The target is phosphoribosylglycinamide formyltransferase from Bacillales.

Target sequence: METERLITTDKGLRLLARIRTICMALPETEEKIDGFGHTSFRVQDKPYVMMGQTGDVANLHLKTDKETQSLLLAREDDAYRMTPYIGRHGWVTAVHADPDADAAVWYELTELITEAYLRTAPKRLRNSFLRS

Starting nanobody, numbered sequentially along the chain: QVQLQESGGGLVQAGGSLRLSCAASGRTENIYSMGWFRQAPGKEREFVAAVRWNGGTTYNADSVKGRFTISRDNAKNTVSLQMNSLKPEDTAVYYCAARELDPNGGPFERYWGQGTQVTVSS

A model of the two together, with the target as the first chain:
Amino acid sequence: METERLITTDKGLRLLARIRTICMALPETEEKIDGFGHTSFRVQDKPYVMMGQTGDVANLHLKTDKETQSLLLAREDDAYRMTPYIGRHGWVTAVHADPDADAAVWYELTELITEAYLRTAPKRLRNSFLRS
Amino acid sequence: QVQLQESGGGLVQAGGSLRLSCAASGRTENIYSMGWFRQAPGKEREFVAAVRWNGGTTYNADSVKGRFTISRDNAKNTVSLQMNSLKPEDTAVYYCAARELDPNGGPFERYWGQGTQVTVSS
Repeated sequence: METERLITTDKGLRLLARIRTICMALPETEEKIDGFGHTSFRVQDKPYVMMGQTGDVANLHLKTDKETQSLLLAREDDAYRMTPYIGRHGWVTAVHADPDADAAVWYELTELITEAYLRTAPKRLRNSFLRS
Repeated sequence: QVQLQESGGGLVQAGGSLRLSCAASGRTENIYSMGWFRQAPGKEREFVAAVRWNGGTTYNADSVKGRFTISRDNAKNTVSLQMNSLKPEDTAVYYCAARELDPNGGPFERYWGQGTQVTVSS
């Protein structure tokens, strides 16, 4: 199997741009590229969204909790898979992520990304989110 | 512990309008989003519309964009769905949903109403 690398395809970069827009709207999010070419979105230096490319396919990885992960993996449309190696920590890979996906897909992804952020963020940021 | 109560469903002719309402009660202080999903017979539950408390951002499925409008009541724990230009394919049970965040890092909770039937006749 190919190792993930930096996203370089036009379609993958358009997906990354949409994901970046969602993540960078969340307070104190930083974007970092690791030594293996994964683009990560982090809060307090902890990743909650990661992206990479296998072949010509951009992959979107989302941190969830075990209950949410179980529900997503049980879907009959196979929209999510367990992320290799870190899936035991609640990560899923969104198979249906496409820059041109319909609004229902993007609402779902936006909610999962927001939850990933809130799950990872310190208490003060969770409190600030509730008060706005 | 949050309870959701839908109202406003019913029978309407194609081209008509309905307004659904959903009220949240119980421990509502940590709700950050409410919305609507629907399920037609033999189909999976699908997203319709949602509103986020933070910033008031609204979301609509493509199939209802321009026809349905979600709004939050000033009471903060009530949302409404104005459904205009209804089509027979909008026939479904409509479920209110709410999302709750525990500020202390506990699990996210999801709450569902019991559903309200909307039937659009041709």

Every structure and every change in binding described here is a prediction, not a measurement.

What does G55D, in the binder's CDR2, do to the starting design, our first baseline? Computed binding goes down. Glycine only grazes the target's S132, and aspartate finds no lasting partner. Binder Y32 gains a hydrogen bond to target E115, so the contacts do not explain the decline. The loop may need glycine's flexibility.

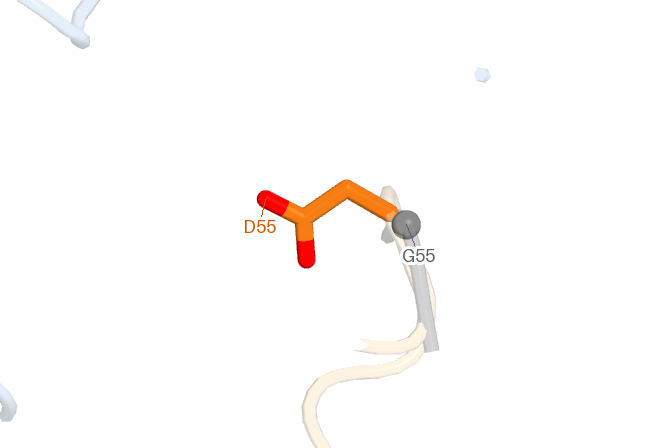
G55D, with the old side chain in gray and the new in orange; target residues, blue in close-ups, are too distant to be drawn here. Only one of the repeated predictions is pictured each time, with dashes for its possible hydrogen bonds; the text goes by what most predictions agree on, which may be fewer bonds.

How does a hydrophobic replacement at the same position, G55I, fare? It is predicted to bind far worse. The model cannot place this candidate on the target with confidence, leaving no reliable contacts to compare. With both a charged and a branched side chain disfavored, glycine's small size or backbone freedom probably matters, and G55 stays.

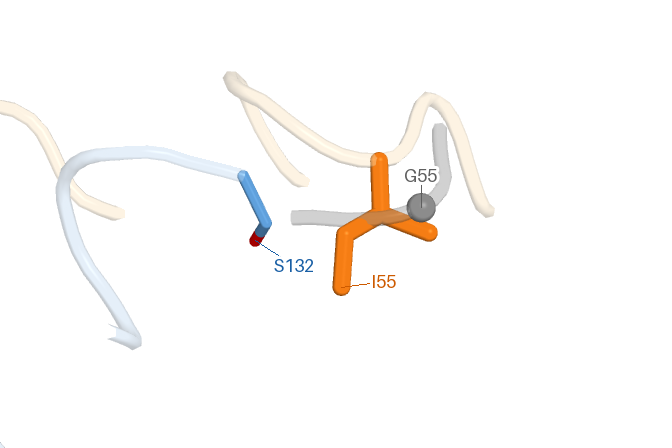
G55I beside target S132, with the candidate laid onto the baseline's pose.

What happens when N54Q lengthens the neighboring CDR2 side chain? The replacement is predicted to be harmless, with no real gain, and is not kept. Asparagine rests against target F129 and hydrogen bonds to S132. Glutamine touches both without that bond, which suggests the bond contributes little.

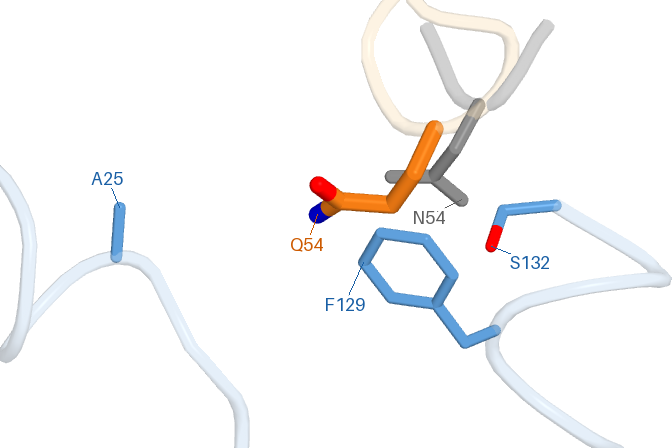
N54Q with target residues A25, F129 and S132.

And Y59I, farther along CDR2? This candidate comes out far behind in the prediction. Tyrosine lies against the target's Y107 and T110, whereas isoleucine reaches only Y107. Binder Y32 gains a hydrogen bond to target E115, but binder D62 loses its bond to the backbone of target A103, and binder P103 leaves target L130. A broad ring seems to cover this stretch of helix better than a short, branched side chain.

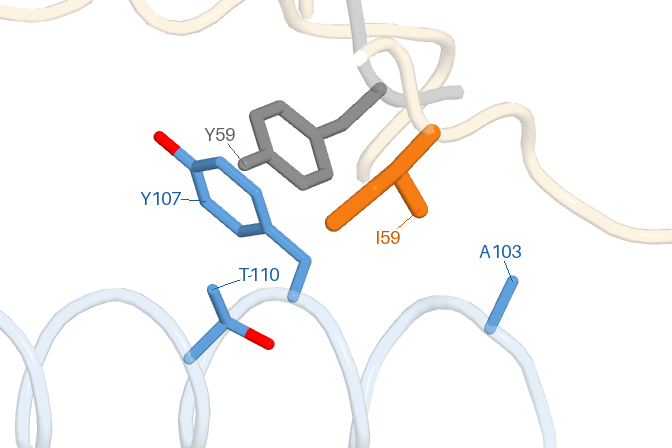
Y59I with target residues A103, Y107 and T110.

What comes of changing all three CDRs with S33V, N54L and L101W? Computed binding goes down sharply. The binder shifts, V33 has no stable contact, and L54 gives up target F129 and S132 for a faint touch on E111. W101 keeps leucine's contacts with target L118 and R126 but trades L130 for E115. Binder R52 and D62 also lose hydrogen bonds. No single replacement can be blamed, and none is retained.

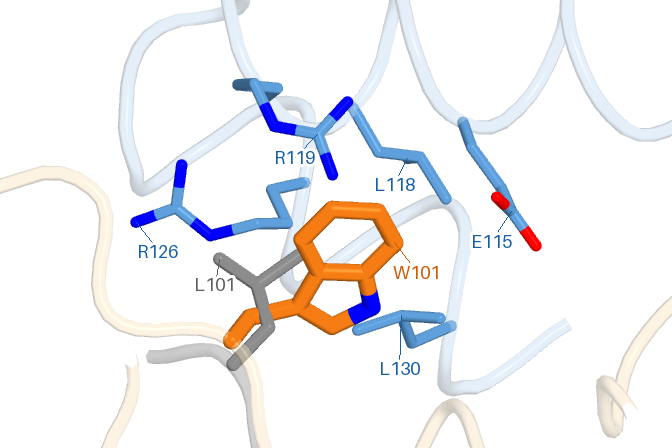
L101W with target E115, L118, R119, R126 and L130, the old binder laid onto the new pose.

Does a positive charge in CDR2, N54K, make a difference? By the model, this candidate is about as likely to bind as the baseline, which stands. Lysine preserves the contact with target F129 and hydrogen bonds to the backbone of S128 instead of to S132. Position 54 appears to accept different polar side chains that stay against F129.

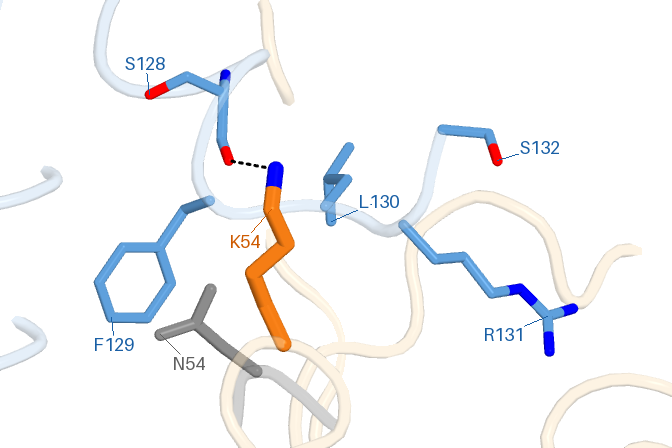
N54K with target residues S128, F129, L130, R131 and S132.

How does the binder respond to F108Q in CDR3? The replacement is predicted to be very harmful. Phenylalanine spans the target's E115, L118 and R119, while glutamine holds on to E115 alone. A ring can lie against leucine and the carbon stems of charged residues, and the starting design seems to depend on that coverage.

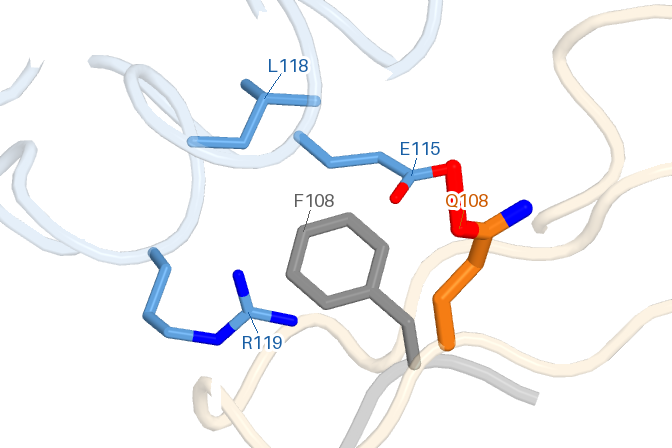
F108Q with target residues E115, L118 and R119.

What do Y32I in CDR1 and R52F and N54D in CDR2 do together? The candidate comes out ahead in the prediction and becomes the baseline. The pose shifts, and binder position 32 moves from target F129 to T114. Where R52 makes a salt bridge with target E111 and a hydrogen bond to T114, F52 lies against Y107, T110 and E111. D54 keeps asparagine's contacts.

Binder S33 gains a hydrogen bond to target E111, and framework residues F37 and F47 pick up target Y107 and A103, respectively. The losses include the salt bridge from binder R99 to E111. Added nonpolar contact around Y107 may outweigh the lost charge pairs, though the credit belongs to the three replacements as a group.

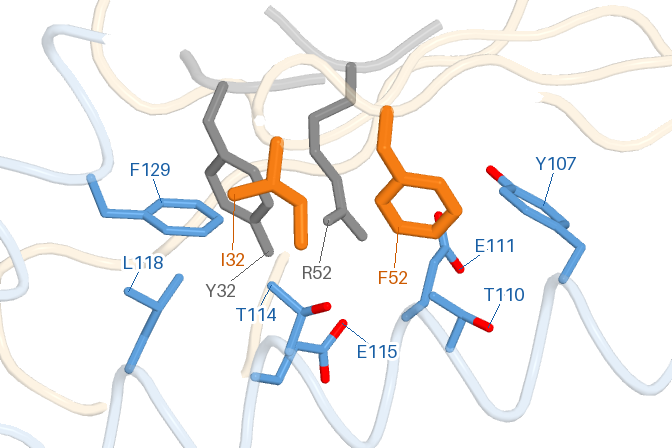
R52F and Y32I with target Y107, T110, E111, T114, E115, L118 and F129.

On this new baseline, what is the effect of F108K? Computed binding holds about level, and F108 stays. Lysine loses the ring's contacts with target E115, L118 and R119, and binder L101 leaves target L130. However, binder I32 and L101 now reach E115, and binder R99 regains its salt bridge with target E111. These adjustments may compensate, so the ring's importance seems to depend on its surroundings.

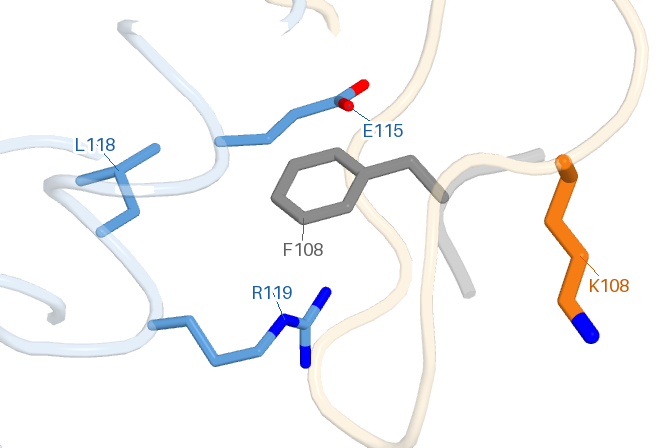
F108K with target residues E115, L118 and R119.

What about a lysine elsewhere in CDR3, G105K? It is predicted to be harmless but is not carried forward. Glycine has no regular partner, and lysine merely brushes target R119, a residue of like charge. Binder S33 gains contact with target Y107 and binder P107 with target T68 and L71, while binder L101 loses target L130, apparently to little net effect.

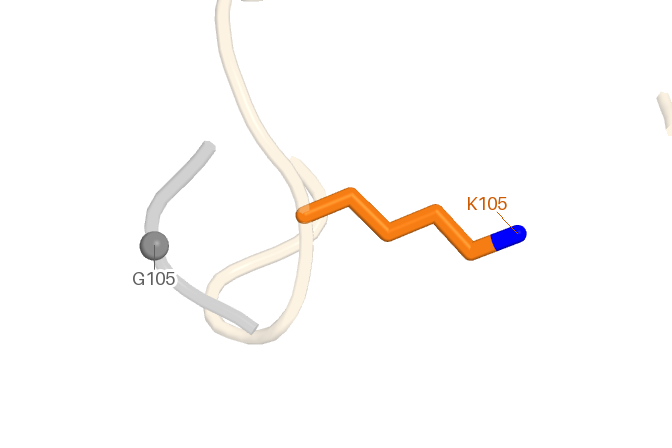
G105K, with the old binder laid onto the new pose and no target residue near enough to draw.

Where do D54E, Y59I and F108W leave the design? It is less likely to bind, by the model. E54 keeps target F129 and adds P27 but loses the hydrogen bond to S132. I59 touches target A103 and Y107, giving up tyrosine's contact with W106 and its bond to T110. W108 moves from target E115, L118 and R119 to T68, E111 and L112. Y59I is a plausible culprit given its earlier result alone, but this candidate does not separate the three.

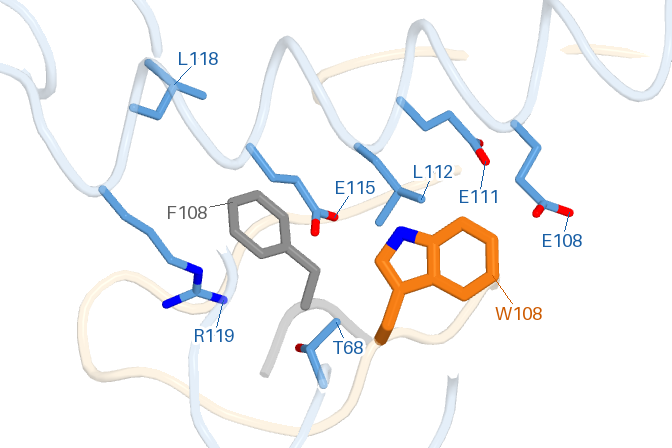
F108W with target T68, E108, E111, L112, E115, L118 and R119.

How does D54Q, which removes a negative charge from CDR2, turn out? It is predicted to be helpful and joins the baseline. Glutamine stays against target F129 without aspartate's hydrogen bond to S132, and binder L101 loses target L118, so the contacts offer no clear reason for the gain. Since asparagine, glutamine and lysine fare alike in the starting design, the benefit may lie in shedding an acid that is costly to shield from water.

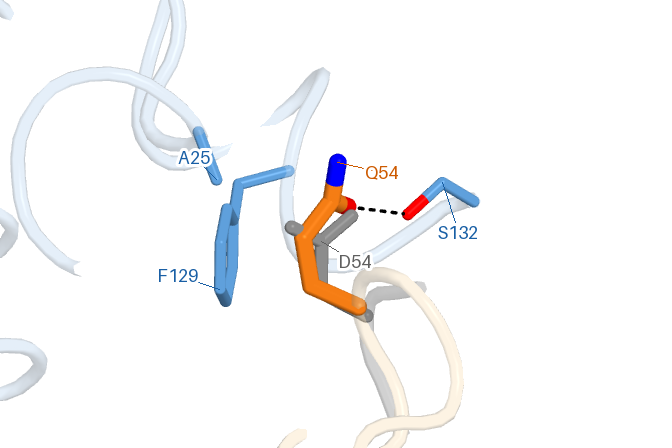
D54Q with target residues A25, F129 and S132.

What follows from S33L in CDR1? The candidate is predicted to bind far worse. Serine hydrogen bonds to target E111, which leucine's side chain cannot do. The binder adopts a different pose, with L33 only skimming target F129 and L130. A bulky nonpolar group probably fits poorly where a small hydroxyl meets the acid.

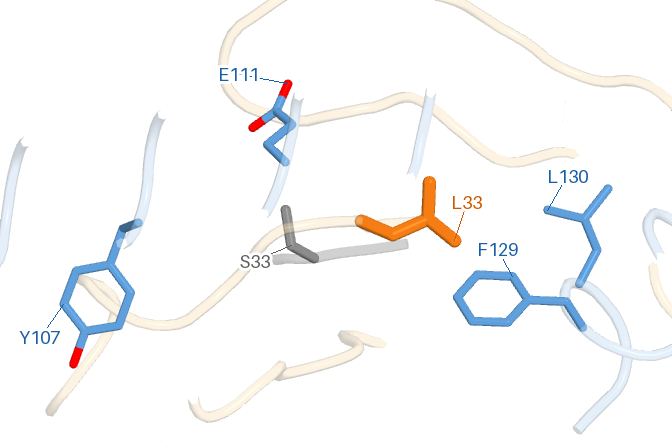
S33L with target residues Y107, E111, F129 and L130.

How do N30R, S33R and F108M perform as a set? Computed binding drops steeply, and the binder again sits differently. Its position 30 trades a glancing contact with target L130 for a hydrogen bond to Y107. R33 bonds to the backbone of target F129 and S132 rather than pairing with E111, and M108 leaves the ring's usual partners and scarcely reaches F129. The result fits a need for serine at 33, although the other replacements may contribute.

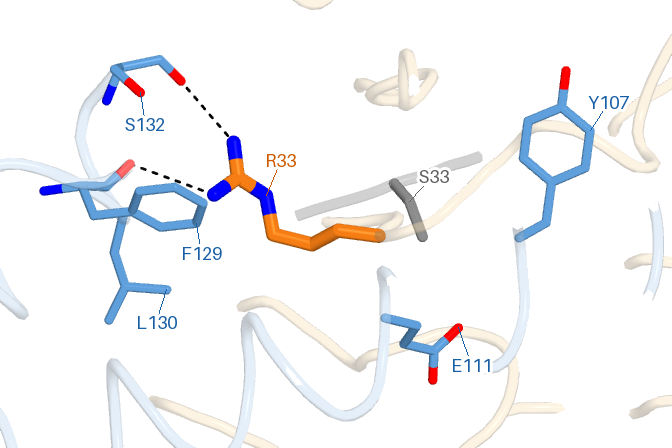
S33R with target residues Y107, E111, F129, L130 and S132.

What does an aromatic replacement in CDR3, L101Y, bring? Computed binding goes up, making this candidate the baseline. Leucine touches the target's R126 and L130; tyrosine keeps both and adds L118 and R119. Its longer, flat side chain suits leucines and arginines alike, and spanning all four likely accounts for the gain.

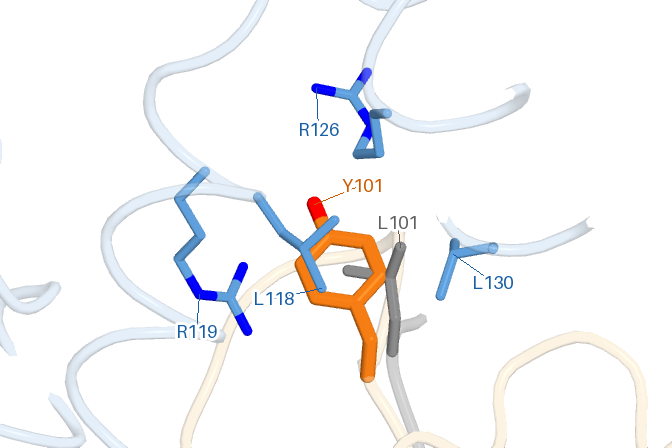
L101Y with target residues L118, R119, R126 and L130.

Does adding one hydroxyl through F52Y matter? Yes, the candidate is far less likely to bind, by the model. Tyrosine retains phenylalanine's contacts with target Y107, T110 and E111 and adds hydrogen bonds to the backbone of Y107 and E111. But binder S33 loses its hold on both residues, and binder I32 leaves target T114. The hydroxyl seems to displace CDR1, at a cost its new bonds do not repay.

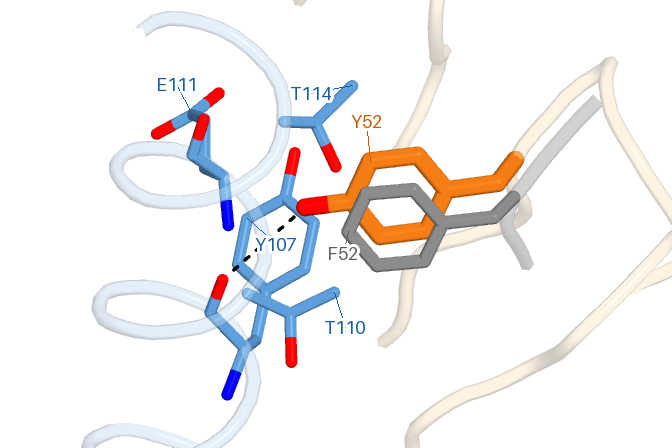
F52Y with target residues Y107, T110, E111 and T114.

What if I32Y and Y101L restore two starting residues while E100W adds a tryptophan to CDR3? This combination comes out behind in the prediction. In a shifted pose, Y32 extends beyond target T114 to L118 and F129 and hydrogen bonds to E115. L101 loses target R119 and R126, and binder position 100 has no persistent contact before or after. Binder S33 also loses its bonds to target Y107 and E111, and binder D62 approaches the like-charged target D102. These costs may outweigh the wider reach of Y32, but they cannot be assigned to one replacement.

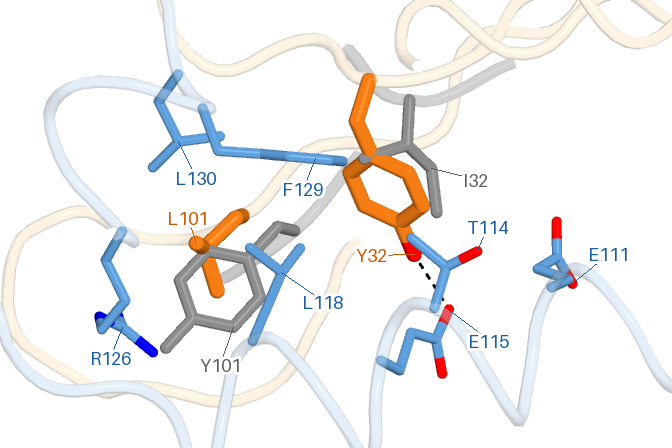
I32Y and Y101L with target E111, T114, E115, L118, R126, F129 and L130.

How does P103L, in CDR3, compare with the baseline? The two come out about even in the prediction, so proline stays. Leucine reaches target R126, whereas proline makes no consistent contact. Binder I32 gains target L118 and binder F108 gains target E111, but binder R110 loses its hydrogen bond to target Y107. The gains and the loss may cancel.

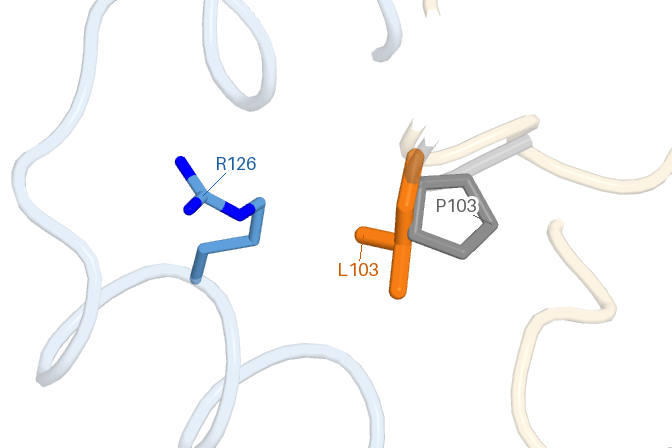
P103L with target residue R126.

The best design overall carries Y32I, R52F, N54Q and L101Y, with position 54 reaching glutamine by way of aspartate. It is predicted to bind far better than the starting nanobody, and its interface is modelled with confidence.

Final sequence: QVQLQESGGGLVQAGGSLRLSCAASGRTENIISMGWFRQAPGKEREFVAAVFWQGGTTYNADSVKGRFTISRDNAKNTVSLQMNSLKPEDTAVYYCAAREYDPNGGPFERYWGQGTQVTVSS

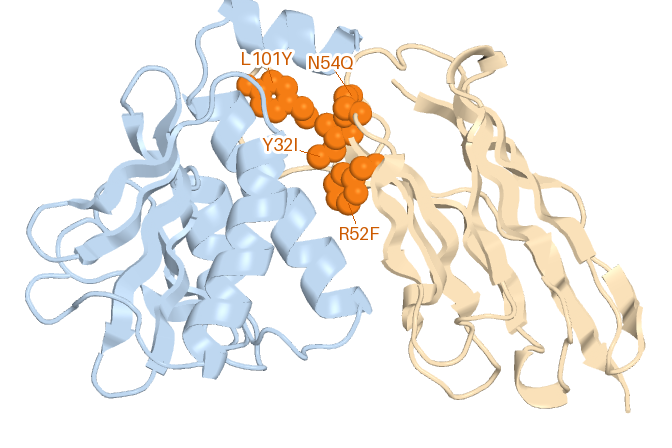
The whole final complex, with the target in pale blue, the binder in pale orange and side chains that differ from the start as orange spheres.

Against this target, the predictions favor a largely aromatic binder surface around the helical residue Y107, supplied by the binder's F37, F47, A50, F52 and Y59. Phenylalanine is preferred to tyrosine at 52, and tyrosine to isoleucine at 59. Polar contacts border this patch: the small binder residue S33 hydrogen bonds to target Y107 and E111, and binder R110 bonds to Y107 and forms a salt bridge with E111. Farther along, the favored arrangement has binder I32 on target T114, an uncharged polar glutamine at binder position 54 against target F129, and binder Y101 across target L118, R119, R126 and L130. Phenylalanine is the safest choice at binder position 108, near target E115, although lysine is tolerated in one setting. Binder positions 103 and 105 each accept the one replacement tried.

The predictions argue against replacing binder G55, enlarging S33, adding a hydroxyl to F52 or removing the ring of Y59. They also suggest judging each new hydrogen bond by what it displaces, since candidates that gain bonds while pulling binder S33 away from target E111 come out behind.